Side chains at a nanobody interface with a clostridial aldolase

The surface covered by this nanobody was a patch of helices, loops and a short stretch of strand on a putative 4-hydroxy-4-methyl-2-oxoglutarate aldolase from Clostridia. It mixed small nonpolar residues and glycines with several lysines and arginines. All structures here were modelled, and all binding outcomes were predicted from them rather than measured.

Target sequence: MKDKVVGTIGFRYRETIARPSAESVRRLSNYSSCNISDGMHKMYTMDGGIRPISPVKKICGPAVTVRISLGDNLMLHKALGLVKPGDVLVVDAQGSAAFSACGGIMMLRMARLGVQGIVVDGAVRDIEDIREIGLPVYARGLSPQGGGKAGPGEINFPVACGGVVVMPGDIILADGNGVVCVPQGEVDAVAAGVQAKLEKEKKSYAEIEAGQLVKGDIDKILKEKHG

Starting nanobody: EVQLVESGGRLVRTGGSLRLSCAASGFTSKILMMGWFRQAPGKEREVVAAITTANDNTWHADFVKGRFTISRDNAKNTVYLQMNSLKPEDTAVYYCAAASGPSIFWDYDYWGQGTQVTVSS

Backbone model:
Amino acid sequence: MKDKVVGTIGFRYRETIARPSAESVRRLSNYSSCNISDGMHKMYTMDGGIRPISPVKKICGPAVTVRISLGDNLMLHKALGLVKPGDVLVVDAQGSAAFSACGGIMMLRMARLGVQGIVVDGAVRDIEDIREIGLPVYARGLSPQGGGKAGPGEINFPVACGGVVVMPGDIILADGNGVVCVPQGEVDAVAAGVQAKLEKEKKSYAEIEAGQLVKGDIDKILKEKHG
Amino acid sequence: EVQLVESGGRLVRTGGSLRLSCAASGFTSKILMMGWFRQAPGKEREVVAAITTANDNTWHADFVKGRFTISRDNAKNTVYLQMNSLKPEDTAVYYCAAASGPSIFWDYDYWGQGTQVTVSS
């Protein structure tokens, strides 16, 4: 069953999505968000306003995307019935820190459902509960003001989060540096780019250990820029 | 403080079936996920299947596609791996693991000793 849409705009969701293979997720999980960003030429990197709220814990998993209206989380509640273990919830709360998208009770439900973590383009609440539960949470901030349950919202449609368009099933990787999104079809190319960058870094560390503390090709680069 | 003991590994013929068990003891109330991993000679350990302890929601690796099923008996604190249609490439040491956080692939806090599964031609 693919691409089945239930409901209409503002109250619709996809029950199933294409998820990346476990091998793809595992492969990317070996890298930092900085590595991945470099491997994507710094594309698909969420802005620095999306930060860890709980103790920093790395996540890497397929996105279940949710768009919510300001001051509302009806469709986020519905999304809990659609997640699978290892998923990352990506919540487009439109960048607003005026209201929390969810709090400790919903996050306990997420943890018990096997959700690996949540990324919110907006605020959350109940920081004490979040810390005790241990669910990784990345958000713009905290707000004690909760929301209603009227909608509108959508699940498993494209969302905007941290200035990045996230498709359902894209791989979300997050750590203490921030959040990156790897399009499902690009895992092999991104991983190859990451490995090439890591090999260059090995050379830099070797240069430092040999006492070369100033990068030797900078003057060449400047000469080329001068023409 | 969580202890995991696997059992049930043995020699079976290609096409056969086998059920692995993993009994959990100790302070299990904080465990959110349990899983099965395997490690074949000369290969890295890989996740086979995982299950949530709250509602038995399951995940299975693609390479076991419909052949293996993870399940749990809450009353006995035991997780199982039902292995059907076994192939020689399934030969490995199988490990039970448990995590206090939501994880399928890493950050498993507790590990069993392993049980050998050998699938002959």

At the start, the binder's CDR1 touched target A111, and its CDR2 lay against target A22, P85 and R112. CDR3 stretched from the target helix bearing V25 and S29 to the target loop running from G114 to Q116. Each variant was built on and compared with the best design so far, called the template.

The P102→W variant was predicted to bind less strongly. In CDR3, the proline had rested against target G114, V115 and Q116. The tryptophan variant could not be placed reliably on the target, so a poor fit for the larger ring was only an inference.

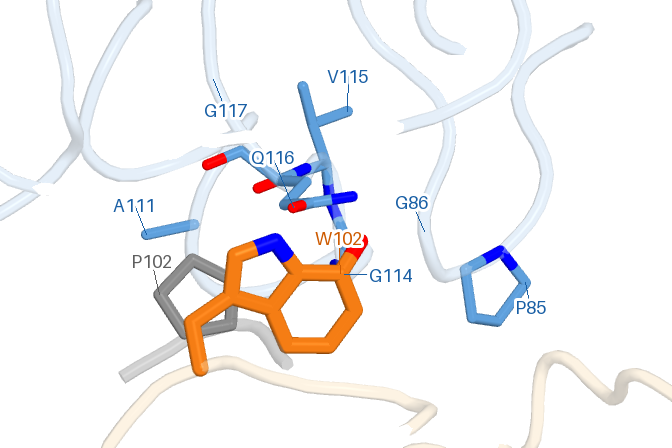
Binder P102→W is shown near target G114, V115 and Q116, with the old side chain gray, the new one orange and target residues blue. These views use one predicted model apiece and draw its polar contacts as dashes; the discussion ignores those that don't recur across predictions.

Next, F105→W was examined in the same loop, and predicted binding was about the same. Phenylalanine had touched target V25, while tryptophan kept that contact and also reached target G86. Binder E44 gained a salt bridge with target R26 as well. These additions brought no clear benefit, and the template kept F105.

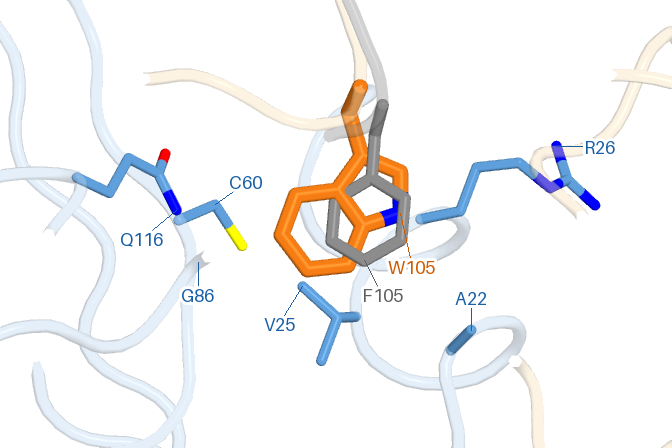
Binder F105→W is shown with target V25, R26 and G86.

In CDR2, N55→A greatly boosted predicted binding. Both side chains only grazed target R112 and L113, but contacts elsewhere rearranged. Binder N57 gained a hydrogen bond to the backbone of target V83, binder M33 met target P85, and binder T52 moved from target P85 to L113. Binder P102 lost target G114 and V115. The small methyl group may have let CDR2 settle more favorably. This variant became the template.

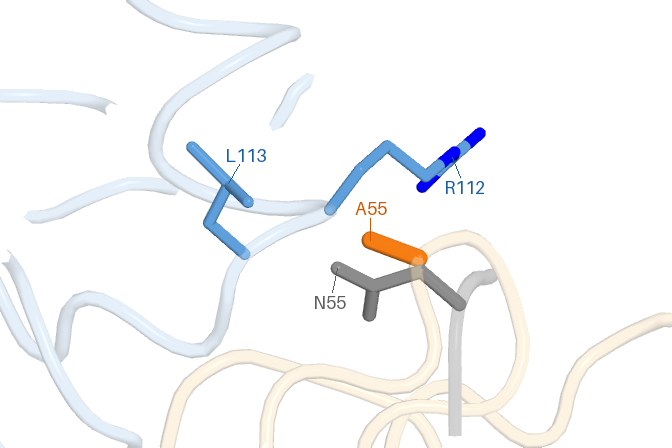
Binder N55→A is shown beside target R112 and L113.

When W106→M was introduced into the new template, predicted binding was greatly weakened. This CDR3 tryptophan had lain against V25, R26 and S29 on a target helix, whereas methionine met target K58 and I59. A slender, flexible chain apparently could not replace the broad ring, despite being hydrophobic.

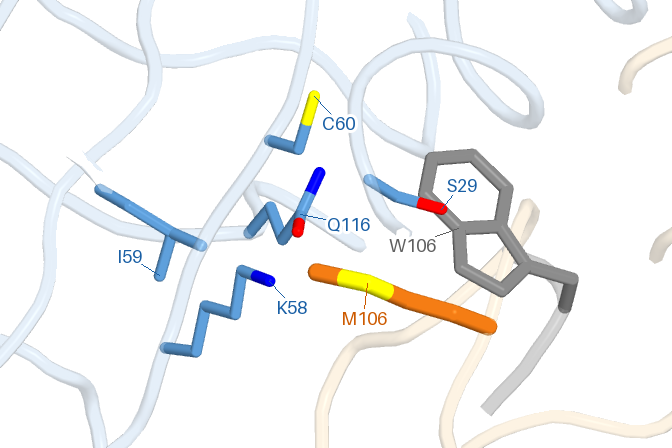
Binder W106→M is shown in superimposed models with target S29, K58, I59 and C60.

The variant combining A54→W and W106→D was expected to bind less strongly. In CDR2, tryptophan contacted target R112 just as alanine had, but the aspartate lost the target helix and found no stable partner. The binder shifted, gaining CDR3 contacts with target R26, G114 and V115. It lost its M33 contact with target P85, its P102 contact with target L135 and its N57 hydrogen bond to target V83. Removal of W106 was a plausible cause, though the effect of A54→W was not isolated.

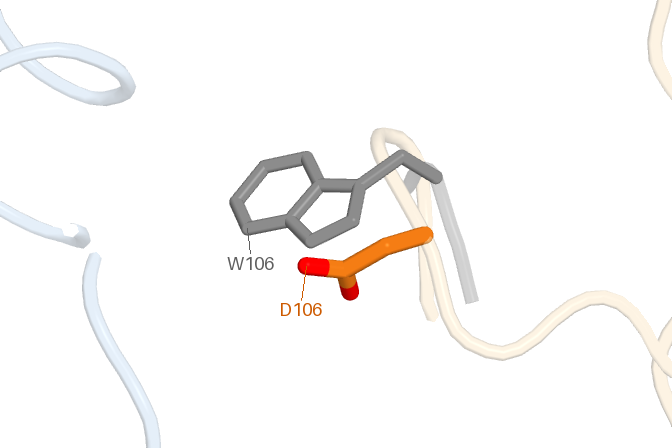
Binder W106→D is shown in superimposed models, with no target residue drawn.

Then A55→D was examined, and computed binding was sharply diminished. Alanine had brushed target R112 and L113, but aspartate brushed only the leucine and formed no salt bridge with the arginine. Binder T52 lost target L113, and binder N57 lost its hydrogen bonds to the backbone of target V83 and L113. Since asparagine had also fared far worse than alanine, a larger, polar group here probably disturbed its neighbors' contacts.

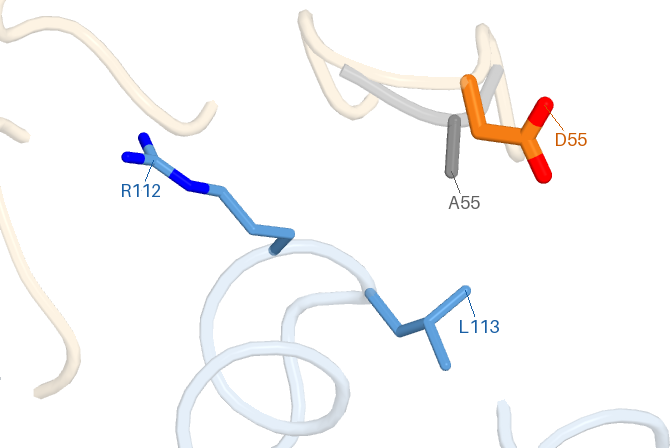
Binder A55→D is shown beside target R112 and L113.

In the same template, A54→G reduced predicted binding. The alanine methyl had leaned on target R112, and glycine made no lasting contact. Arginine offers a nonpolar stalk as well as a charge, so the loss may have reflected missing packing, a more flexible loop, or both.

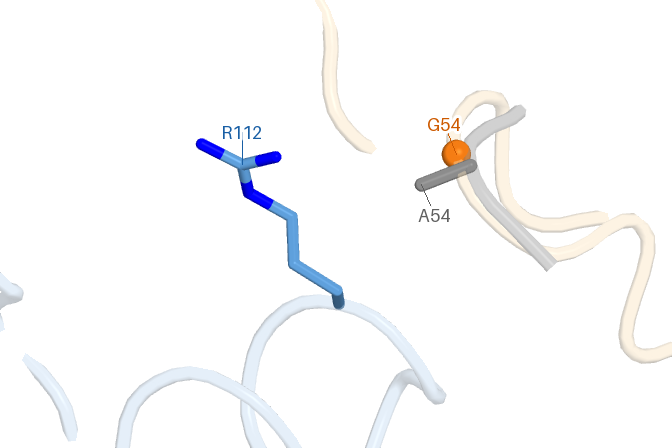
Binder A54→G is shown with target R112.

When W106→Q was introduced, modelled binding was much weaker. Tryptophan had covered target V25, R26 and S29, while the glutamine variant gave no dependable arrangement to inspect. Glutamine can donate a hydrogen bond as tryptophan can, so the result suggested that the large ring was what mattered.

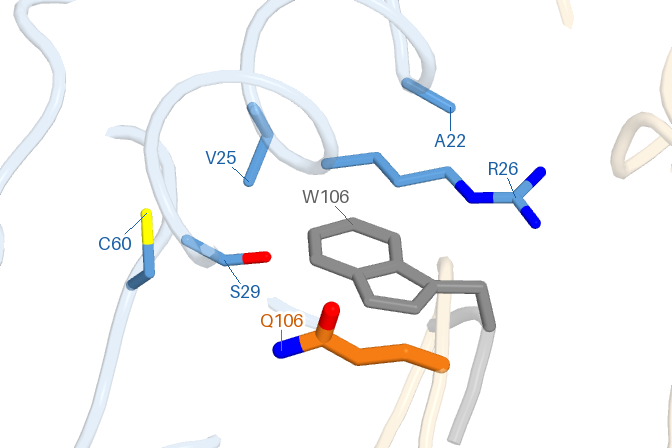
Binder W106→Q is shown in superimposed models with target V25, R26 and S29.

The P102→W variant, now made on the template carrying A55, was again predicted to bind less strongly. Here proline had contacted target Q116 and L135, and its backbone had formed a hydrogen bond to target K57. Tryptophan lay against target A111, G114 and Q116 without that bond, and binder T52 regained target P85. The new packing seemed not to repay what was lost.

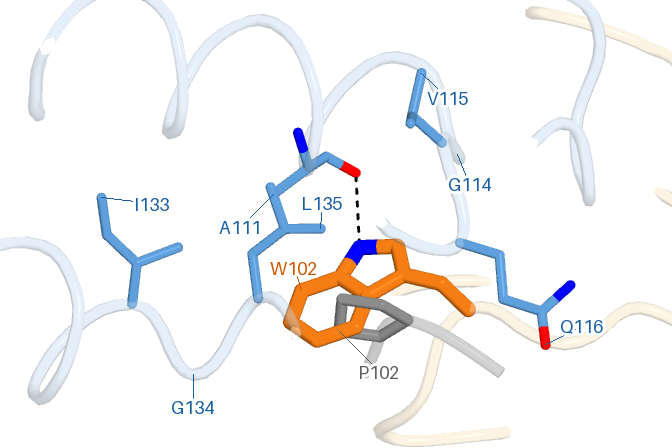
Binder P102→W is shown with target A111, G114, Q116 and L135.

The changes N57→S and I104→V were examined together, and they diminished predicted binding. Serine still touched target P85 but lacked asparagine's hydrogen bonds to the backbone of target V83 and L113, probably because it was too short. In CDR3, isoleucine had met target Q116, whereas valine met target P85 and G86. Binder M33 also lost target P85. The missing hydrogen bonds offered a likely explanation, but neither change was tested alone.

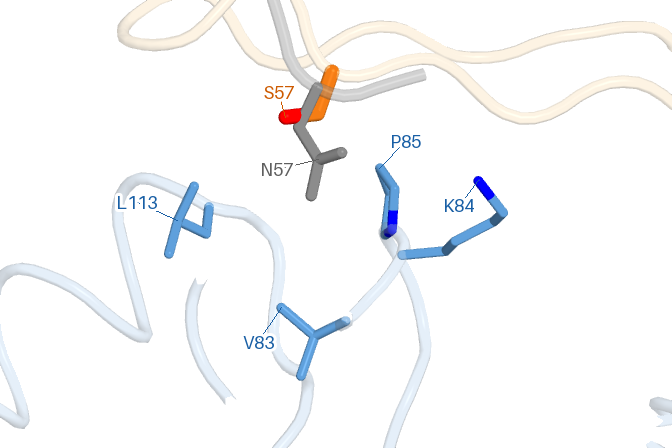
Binder N57→S is shown with target V83, K84, P85 and L113.

In CDR3, the pair S100→T and S103→N boosted predicted binding. Neither serine nor threonine at 100 held a steady contact with the target. At 103, serine had skimmed target Q116, and asparagine skimmed target K57 as well. Such faint contacts did not explain the gain or show which change was responsible. Both were carried into the template.

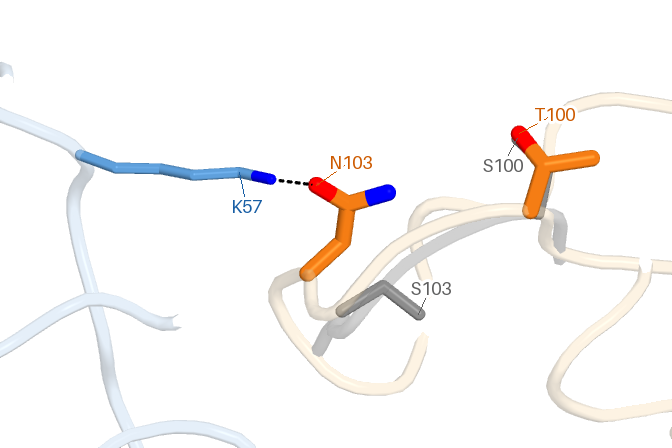
Binder S100→T and S103→N are shown with target K57.

When F105→V and W106→L were introduced into this template, computed binding was weakened. Phenylalanine had by now been lying on target P85 and G86, and valine kept only the glycine. Leucine found no steady partner where tryptophan had met target V25 and R26, and binder T52 stopped packing against target R112. The outcome agreed with the other replacements of W106, although the valine may have contributed.

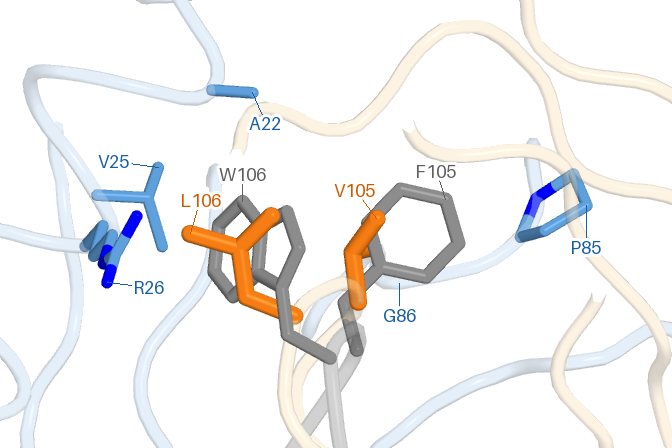
Binder F105→V and W106→L are shown with target V25, R26, P85 and G86.

On its own, F105→L increased predicted binding. Leucine rested on target P85 and G86 just as phenylalanine had, so the contacts alone did not account for the difference. Its branched aliphatic end may have fitted this proline and glycine surface better than an aromatic ring did. L105 joined the template.

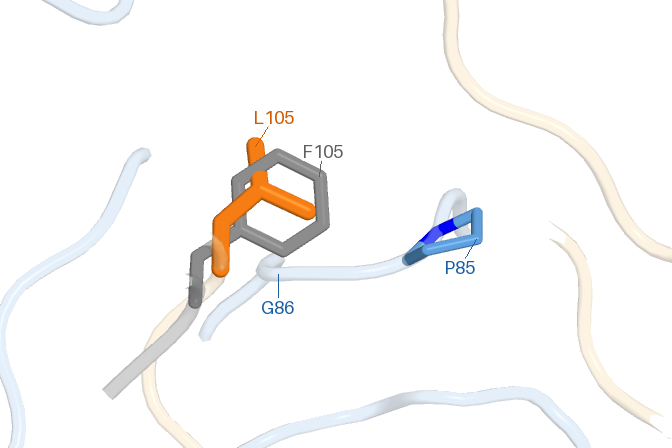
Binder F105→L is shown with target P85 and G86.

The variant with L32→Y and T58→V was predicted to bind about as strongly as the template. In CDR1, tyrosine pressed against target A111 and R112, which leucine had scarcely reached. In CDR2, valine and threonine alike only grazed target K84 and P85. Binder K30 came into contact with target R112, bringing like charges close. Binder T52 lost its hydrogen bond to that arginine's backbone, and binder L105 lost target G86. Gains and losses may have cancelled, and neither change was kept.

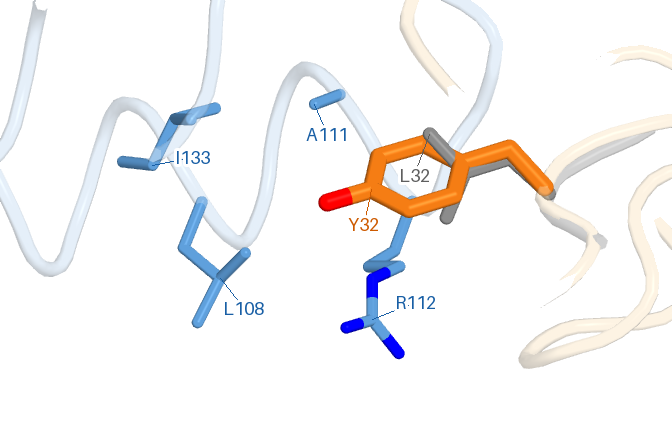
Binder L32→Y is shown with target L108, A111, R112 and I133.

The combination of N57→W and P102→Q was examined, and predicted binding fell steeply. Asparagine had touched target P85 and bonded to the backbone of target V83 and L113. Proline had sat against target A111, G134 and L135, with its backbone bonded to target K57. No trustworthy placement emerged for the variant, and either change could have been responsible.

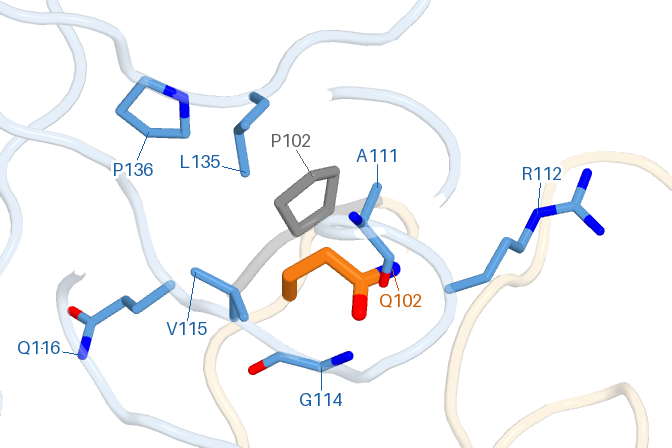
Binder P102→Q is shown with target A111, G114, Q116 and L135.

The best design overall carried N55→A, S100→T, S103→N and F105→L. Its interface was modelled with confidence, and it was predicted to bind far more strongly than the starting nanobody.

Final nanobody: EVQLVESGGRLVRTGGSLRLSCAASGFTSKILMMGWFRQAPGKEREVVAAITTAADNTWHADFVKGRFTISRDNAKNTVYLQMNSLKPEDTAVYYCAAATGPNILWDYDYWGQGTQVTVSS

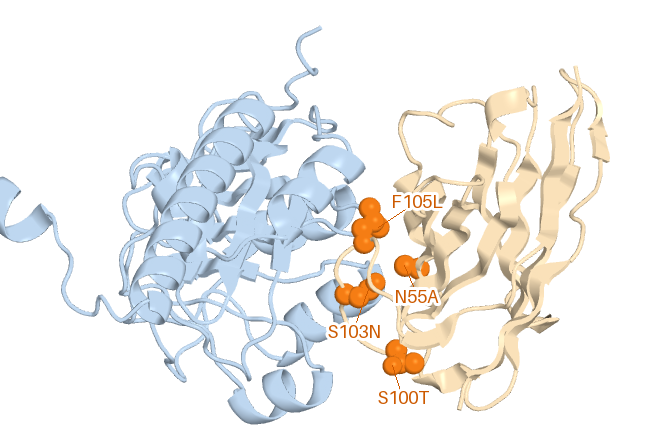
The whole final complex is shown with the target pale blue, the binder pale orange and the side chains that differ from the start as orange spheres.

Against this target, the predictions favored a CDR2 that hydrogen bonded to exposed backbone, through binder T52 to target R112 and binder N57 to target V83 and L113. Alanine was preferred to glycine at binder position 54, and strongly preferred to asparagine or aspartate at 55. Binder M33 and W59 added packing on target P85, though neither was varied.

In CDR3, the predictions favored proline at 102, leucine at 105 against target P85 and G86, and tryptophan at 106 against target V25, R26 and S29. Binder T100 and N103 were favored as a pair, and binder I104 contacted target I59. They argued against replacing binder N57, P102 or W106, since every variant that did so fared worse, although N57 was only changed alongside another residue. No variant that introduced a larger aromatic side chain improved predicted binding.